Designing a minibinder against an Aliidongia transmembrane protein

The target is a transmembrane protein from Aliidongia, possibly a single domain of it.

Target sequence: MPPTSLVEDTHWGVRVMKASILLPALALVAGPARAELISCPDQLAVEERVVQMPDGWQSFQNQAEHPLAGVSLFEGLPSEQATLVPDSSRKQGKRIITSRITSWNLPTSREGYWLACLYGGTGMVVARKLPDGVKSCRVESDATTDPPSPVRIECR

Starting binder sequence: MKPEEIKDLTLEDLKELGVYSVDEDGQPYVRINYDGIAKAVKIKAGTEEEFVKKAKEVMARYLQ

Predicted starting complex, target first:
């Protein structure tokens, strides 16, 4: 029962050939949902504008492209600015510190959680709502940069 | 604590309950302990009144 088009759905719903209307959505369940990998864009291009220009001043945008600089988790919408403190944040490396691992435990909240990508030199963030039922997130960042740059984000 | 008990809390009440703190950078946060799970939430707000309002909303979201 492939989920492709409607044609010749002969092996499903056996009782009705010409009214094979149902497509099995079950085969479209994402594969194993053990951990979701999330990729932040490496850069964010923004256009910034002064909303109210003071008399006698002009504005100029010195930097339109901004590098990825971090990850934050919010309880509720990022605009509400309720930021979770990580439950763990520690350096990792065999002989030389090369990464930092940051993690959060995510108890159930009525509003859920949003993961936000943070960018250097701008207050603009991009964010996505985590699926209901996510219990934890872990961010690995390259500790050889300043600030450490996120390289791997896993939630669940 | 029940959700209806939260709505009238003041900043002083939060301090007396031990759920209000300030981190080393001066950022205020609340500590929530629900069903054995502790969570610290930083709340950025422009005024003390706004902080308290948001803190109470966040606290209530965990008390279900």
């Amino acid at each position: 029962m492939p989920p492709t088009s409607l044609v010749e759905d002969t092996h499903w719903g056996v009782r009705v050939m010409k009214a094979s209307i149902l497509l099995p959505a079950l085969a479209l369940v994402a594969g194993p949902a053990r951990a979701e990998l999330i990729s932040c864009p490496d850069q964010l291009a923004v256009e910034e504008r002064v909303v109210q220009m003071p008399d006698g001043w002009q504005s100029f945008q010195n930097q339109a492209e901004h590098p990825l600089a971090g990850v934050s988790l919010f309880e509720g919408l990022p605009s509400e600015q309720a930021t979770l403190v990580p439950d763990s944040s520690r350096k990792q490396g065999k002989r030389i510190i090369t990464s930092r691992i940051t993690s959060w435990n995510l108890p159930t909240s009525r509003e859920g959680y949003w993961l936000a990508c943070l960018y250097g030199g701008t207050g603009m963030v991009v964010a996505r709502k985590l699926p209901d039922g996510v219990k934890s997130c872990r961010v690995e960042s390259d500790a050889t940069t300043d600030p450490p740059s996120p390289v791997r984000i896993e939630c669940r | 604590m029940k959700p209806e008990e939260i709505k009238d809390l003041t900043l002083e009440d939060l301090k007396e309950l031990g759920v209000y703190s300030v981190d080393e950078d001066g950022q205020p946060y609340v500590r929530i302990n629900y069903d054995g799970i502790a969570k610290a939430v930083k709340i950025k707000a422009g005024t003390e009144e706004e902080f308290v309002k948001k803190a109470k909303e966040v606290m209530a979201r965990y008390l279900q």

All structures and binding effects described here are computed predictions, not measurements.

Round 1. Binder V41, in strand 3, rests against target A82. What does V41T do? Result: Predicted binding is greatly reduced, and no reliable binding position emerges. Threonine is close to valine in size, so its hydroxyl probably suits this nonpolar contact poorly.

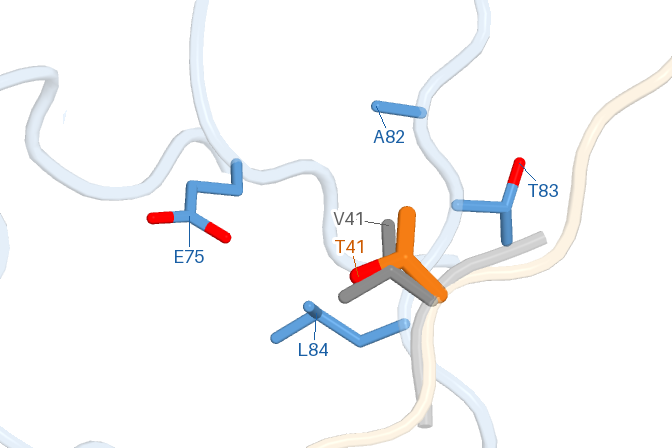
V41T is shown near target E75, A82, T83 and L84, with the old side chain gray, the new one orange and target residues blue. These views use one predicted model apiece and draw its polar contacts as dashes; the text follows the consensus of the predictions, so the two can differ.

Round 2. Binder A60, in helix 3, hydrogen-bonds through its backbone to target R110. How does A60D fare? Result: Predicted binding is greatly improved, and the substitution is kept. D60 retains that bond and adds a salt bridge to R110, while binder Y62 gains contact with target T108. A small polar side chain probably suits this spot beside the arginine.

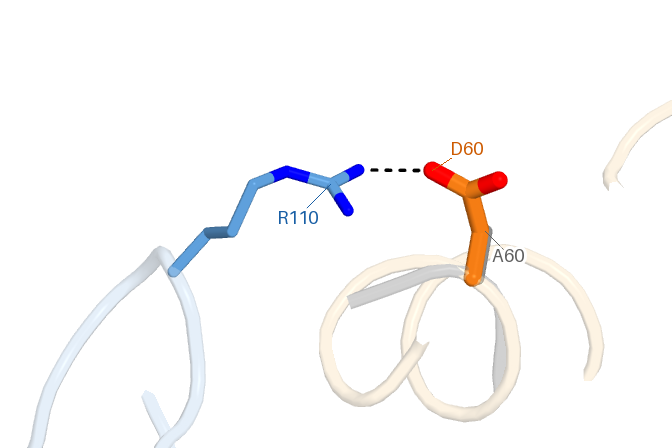
A60D is shown with target R110.

Round 3. Binder K54, in helix 3, hydrogen-bonds to the backbone of target E80. What follows from K54F? Result: Predicted binding is sharply reduced, leaving the binder's placement uncertain. Phenylalanine cannot donate that bond and removes a positive charge near an acidic residue, which may explain the loss.

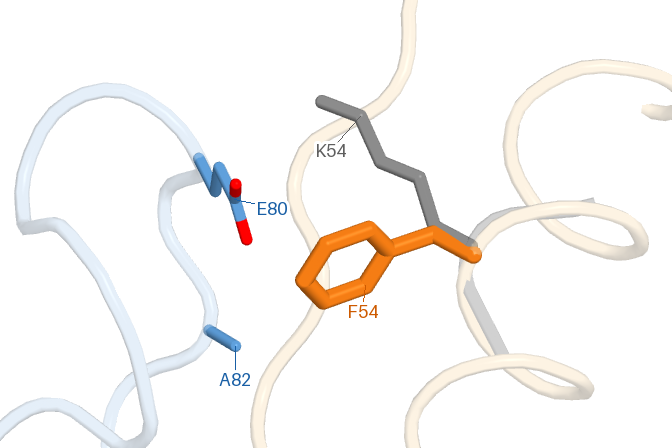
K54F is overlaid on the earlier pose, near target E80 and A82.

Round 4. Binder K42, in strand 3, pairs backbone to backbone with target T83 and lies against V85. What is the effect of K42E? Result: The model finds no dependable pose, and predicted binding is greatly reduced. Glutamate could make the same backbone bond, so the reversed charge may be responsible, perhaps through repulsion from the target's nearby acidic residues.

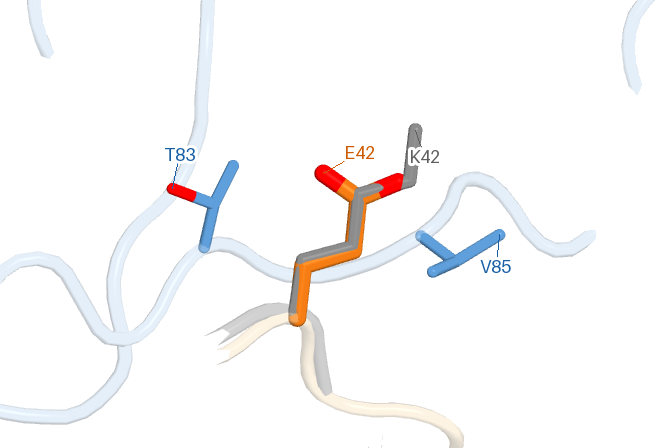
K42E is shown with target T83 and V85.

Round 5. Binder Y62, in helix 3, touches target E75, P107, T108, S109 and Y113, and hydrogen-bonds to Y113. How does Y62E compare with the best design so far? Result: Predicted binding is much reduced, with no trustworthy pose. Losing the broad ring and placing an acid beside target E75 are both plausible causes.

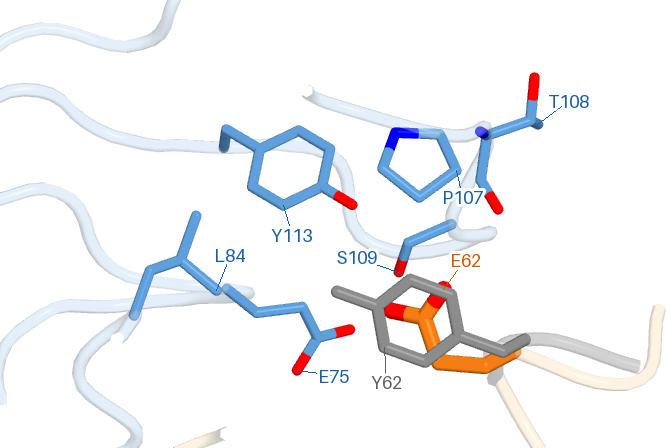
Y62E is overlaid on the earlier pose, among target E75, P107, T108, S109 and Y113.

Round 6. In helix 3, binder R61 forms salt bridges with target E75 and E80, touches E111 and shares a backbone bond with R110. The backbone of binder L63 also bonds to R110. What does R61M+L63M do? Result: Predicted binding is greatly reduced, and the complex is no longer reliably modelled. Methionine cannot replace the salt bridges, a likely cost, though the two substitutions cannot be judged separately.

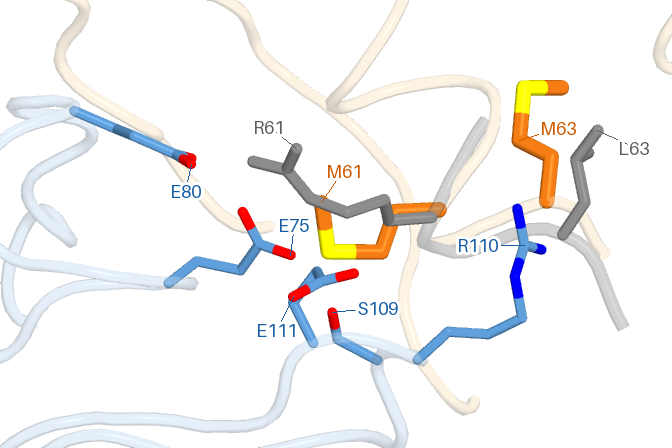
R61M+L63M is overlaid on the earlier pose, near target E75, E80, R110 and E111.

Round 7. What happens when binder V41, the strand residue against target A82, undergoes V41A? Result: Again predicted binding is heavily reduced, without a credible pose. Alanine is nonpolar but probably too small to fill the space, suggesting that size matters here as well as polarity.

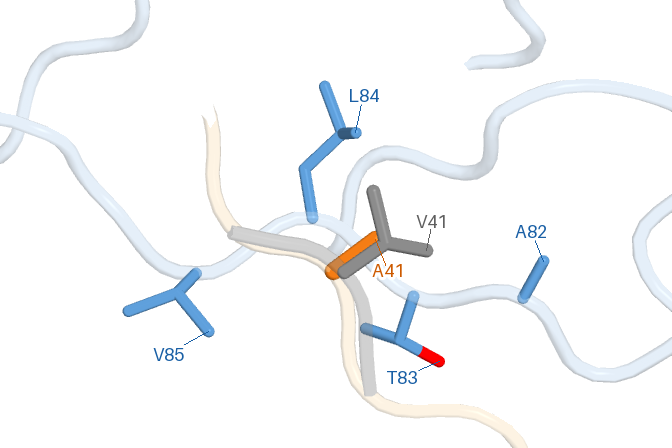
V41A is overlaid on the earlier pose, beside target A82 to V85.

Round 8. Binder Y62 lies among target E75, Y113 and the P107 to S109 loop, while the binder's L63 backbone bonds to target R110. How does Y62D+L63E fare? Result: Predicted binding is greatly reduced, and no convincing placement is found. The missing ring and added negative charge near target E75 could explain this, but neither substitution is tested alone.

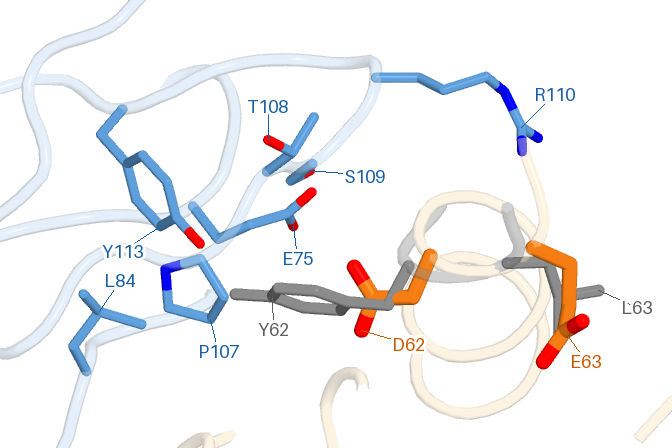
Y62D+L63E is overlaid on the earlier pose, near target E75, P107, R110 and Y113.

Round 9. Binder Y62 spans target E75 and the P107 loop and hydrogen-bonds to Y113. What comes of Y62H? Result: Predicted binding is reduced by a wide margin. H62 touches and hydrogen-bonds to E75, but leaves the loop and Y113. Binder Y34 now reaches target E75 and L84, while binder R61 loses its packing against E75 and its backbone bond to R110. The smaller ring apparently cannot cover the same patch.

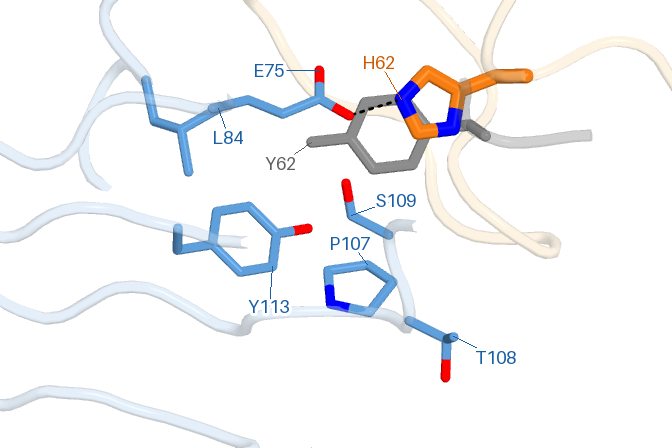
Y62H is shown with target E75, P107, T108, S109 and Y113.

Round 10. In the best design so far, binder Y34 in strand 2 makes no lasting contact with the target. What does Y34K do? Result: Predicted binding is improved, so K34 joins D60. Both K34 and the neighboring binder loop residue D35 now touch target P107 and hydrogen-bond to the T108 backbone, and D35 makes a further bond to T108. Flexible lysine may let this corner settle against the target loop.

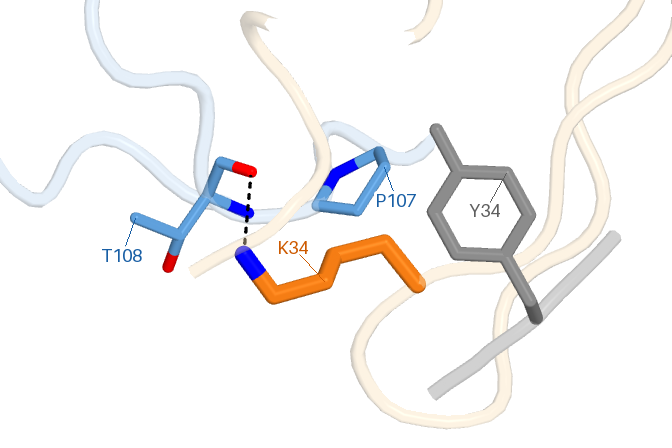
Y34K is shown by target P107 and T108, with the old binder overlaid on the new pose.

Round 11. Binder Y62 now contacts target E75, T108, S109 and Y113, still hydrogen-bonding to Y113. What is the effect of Y62T? Result: Predicted binding is strongly reduced, with no reliable pose. Threonine offers a hydroxyl but lacks the ring and reach. Since neutral replacements also lose, tyrosine's shape seems important beyond any charge effect.

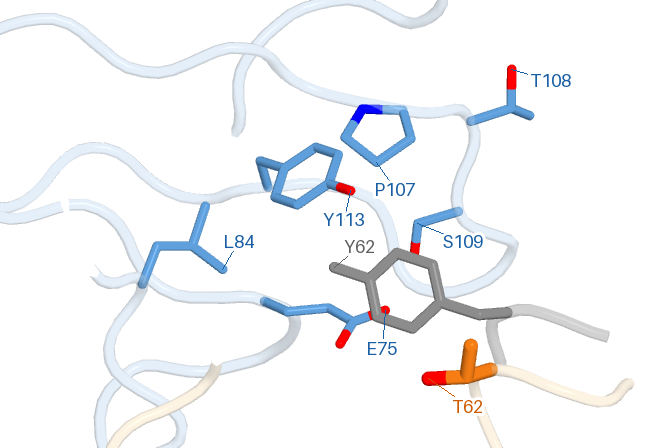
Y62T is shown with target E75, T108, S109 and Y113.

Round 12. Binder I37, in strand 3, sits against target N105 and P107. How does I37L fare? Result: Predicted binding is greatly reduced, and the binder's position becomes uncertain. Leucine is equally large and nonpolar, so isoleucine's branching near the backbone, which favors strands, may be what counts.

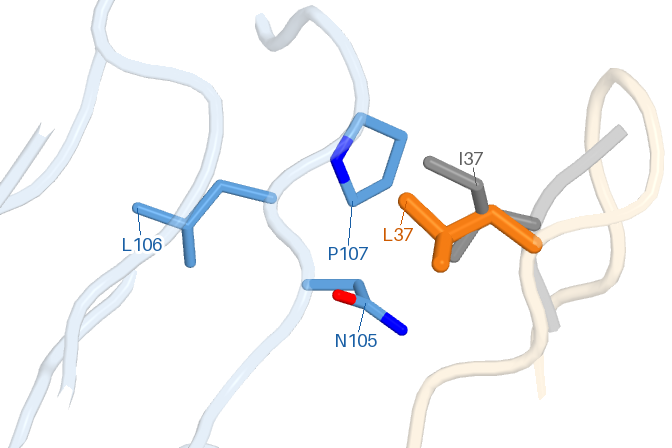
I37L is overlaid on the earlier pose, beside target N105, L106 and P107.

Round 13. Binder A40 in strand 3 and K44 in the following loop touch and share backbone bonds with target V85 and Q81, respectively. What does A40I+K44P do? Result: Predicted binding is much reduced. I40 still touches V85 but bonds to T83 instead, P44 hardly reaches Q81, and binder D35 loses target P107 and T108. Proline's missing backbone NH or isoleucine's bulk could disturb the strand pairing; their shares are unknown.

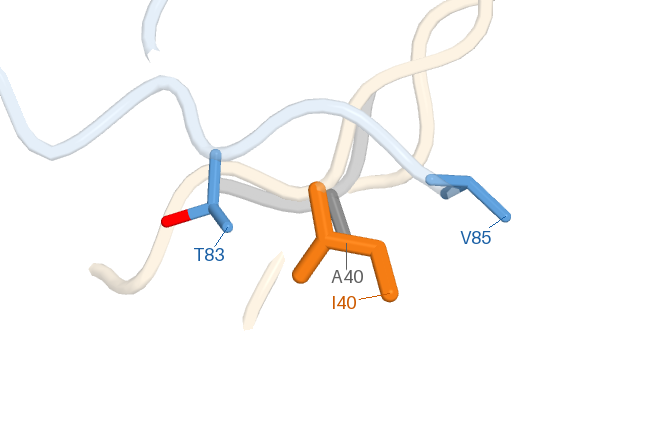
A40I is shown by target T83 and V85, with the old binder overlaid on the new pose.

Round 14. Binder I37 touches target N105 and P107, while binder R61 contacts R110 and E111 and forms salt bridges with E75 and E80. What follows from I37T+R61P? Result: Predicted binding is reduced, and the binder shifts. T37 keeps only P107, and P61 touches T108. Binder K39 gains bonds to target E75 and T108, and binder I43 meets A82, but binder K34 and D35 leave P107. The lost arginine bridges may contribute, although either substitution could be responsible.

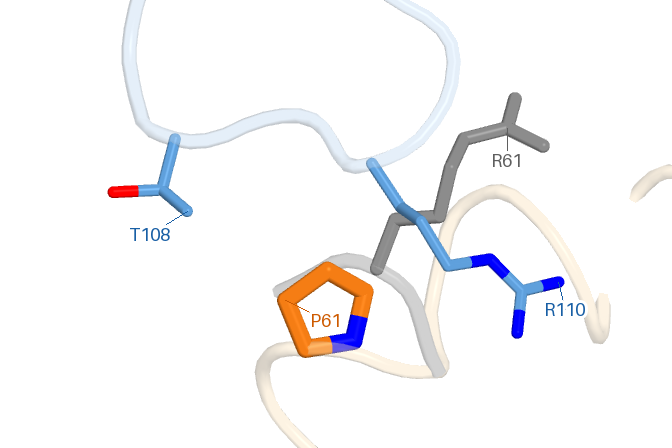
R61P is shown by target T108 and R110, with the old binder overlaid on the new pose.

Round 15. Binder K34 engages target P107 and T108, and binder D60 forms a salt bridge with R110. How does K34F+D60R compare? Result: Predicted binding is sharply reduced. F34 has no stable contact, R60 only grazes R110, and binder D35 loses the target loop, though the binder's L63 backbone gains a bond to R110. Repulsion between arginines and the return of a ring at 34 are both plausible causes.

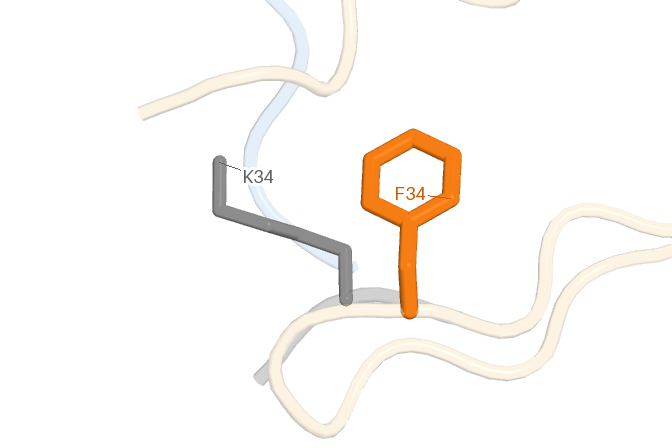
K34F is shown with the old binder overlaid on the new pose and no target residue close enough to draw.

Round 16. Binder D60 holds target R110 through a backbone bond and a salt bridge. What does D60S do? Result: Predicted binding is essentially unchanged, and D60 stays. S60 keeps the backbone bond without the bridge, and binder R61 stops packing against R110. The charge therefore looks dispensable, and the gain over alanine may come from being small and polar.

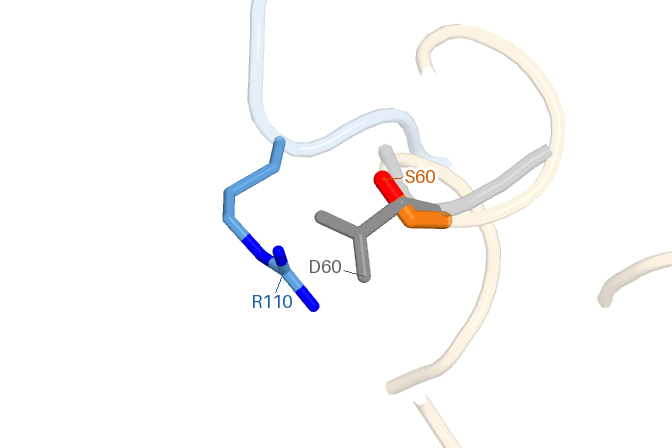
D60S is shown with target R110.

Round 17. Binder E16 in helix 2 and V30 in strand 2 make no consistent target contact. What is the effect of E16K+V30I? Result: Predicted binding is improved, and both are carried forward. Neither new residue steadily touches the target, but binder I43 now meets target A82. An indirect effect on fold or charge is possible; the contacts do not establish the cause or which substitution matters.

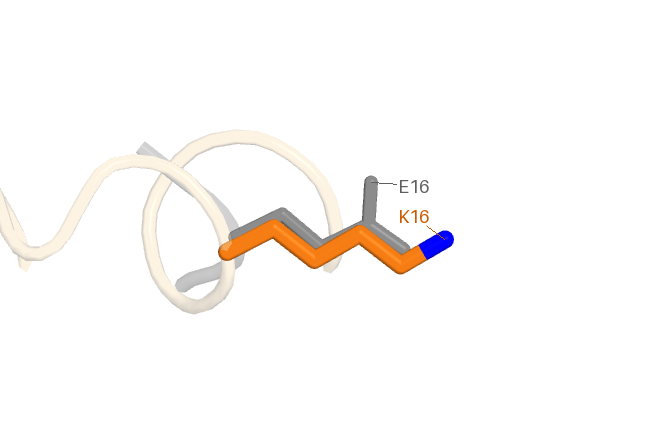
E16K is shown with no target residue close enough to draw.

Round 18. Binder V41 still rests on target A82. How does V41F fare? Result: Predicted binding is greatly reduced. F41 reaches target A82 and L84, binder V58 meets A82, and binder K54 bonds to Q81, yet binder K34 and D35 lose P107, and D35 its bond to the T108 backbone. The larger ring probably wedges the binder away from that loop.

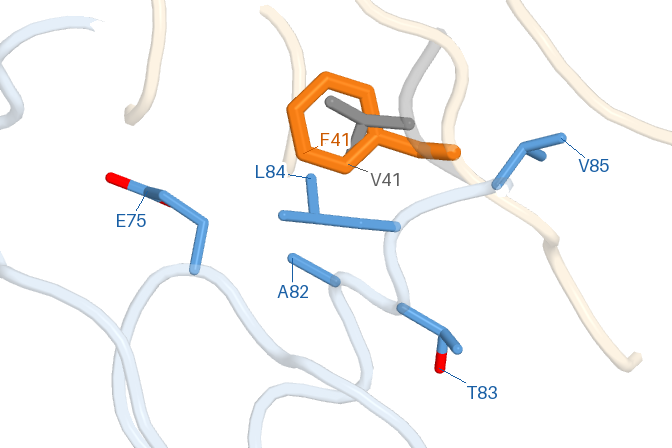
V41F is shown with target E75 and A82 to V85.

The best design overall comes from round 17 and carries E16K+V30I+Y34K+A60D. Its modelled interface is confident, and predicted binding is greatly improved over the start.

Final binder sequence: MKPEEIKDLTLEDLKKLGVYSVDEDGQPYIRINKDGIAKAVKIKAGTEEEFVKKAKEVMDRYLQ

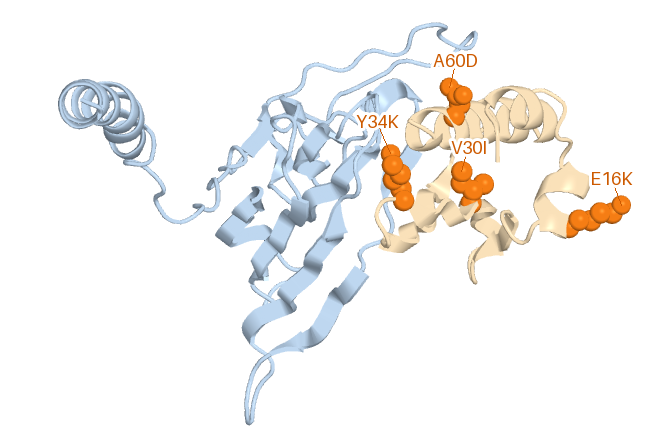
The final complex shows the target in pale blue, the binder in pale orange and side chains that differ from the start as orange spheres.

The predictions favor a binder whose residues 40, 42 and 44 pair through their backbones with target V85, T83 and Q81, with binder K39 bridging to target D87. Binder position 41 prefers valine against target A82 over smaller, larger or polar replacements. Along the target's N105 to T108 stretch, the favored binder residues are isoleucine at 37 and lysine at 34, beside D35.

In binder helix 3, the predictions favor tyrosine at 62 for its broad contact and bond to target Y113, and a small polar residue at 60 beside target R110. They also support keeping binder K54 and R61 near the target's acidic residues, though R61 is changed only in pairs. They disfavor glutamate at binder 42, phenylalanine at 54 and even the modest swap to leucine at 37. Evidence against prolines at 44 and 61, or arginine at 60, comes only from combined substitutions.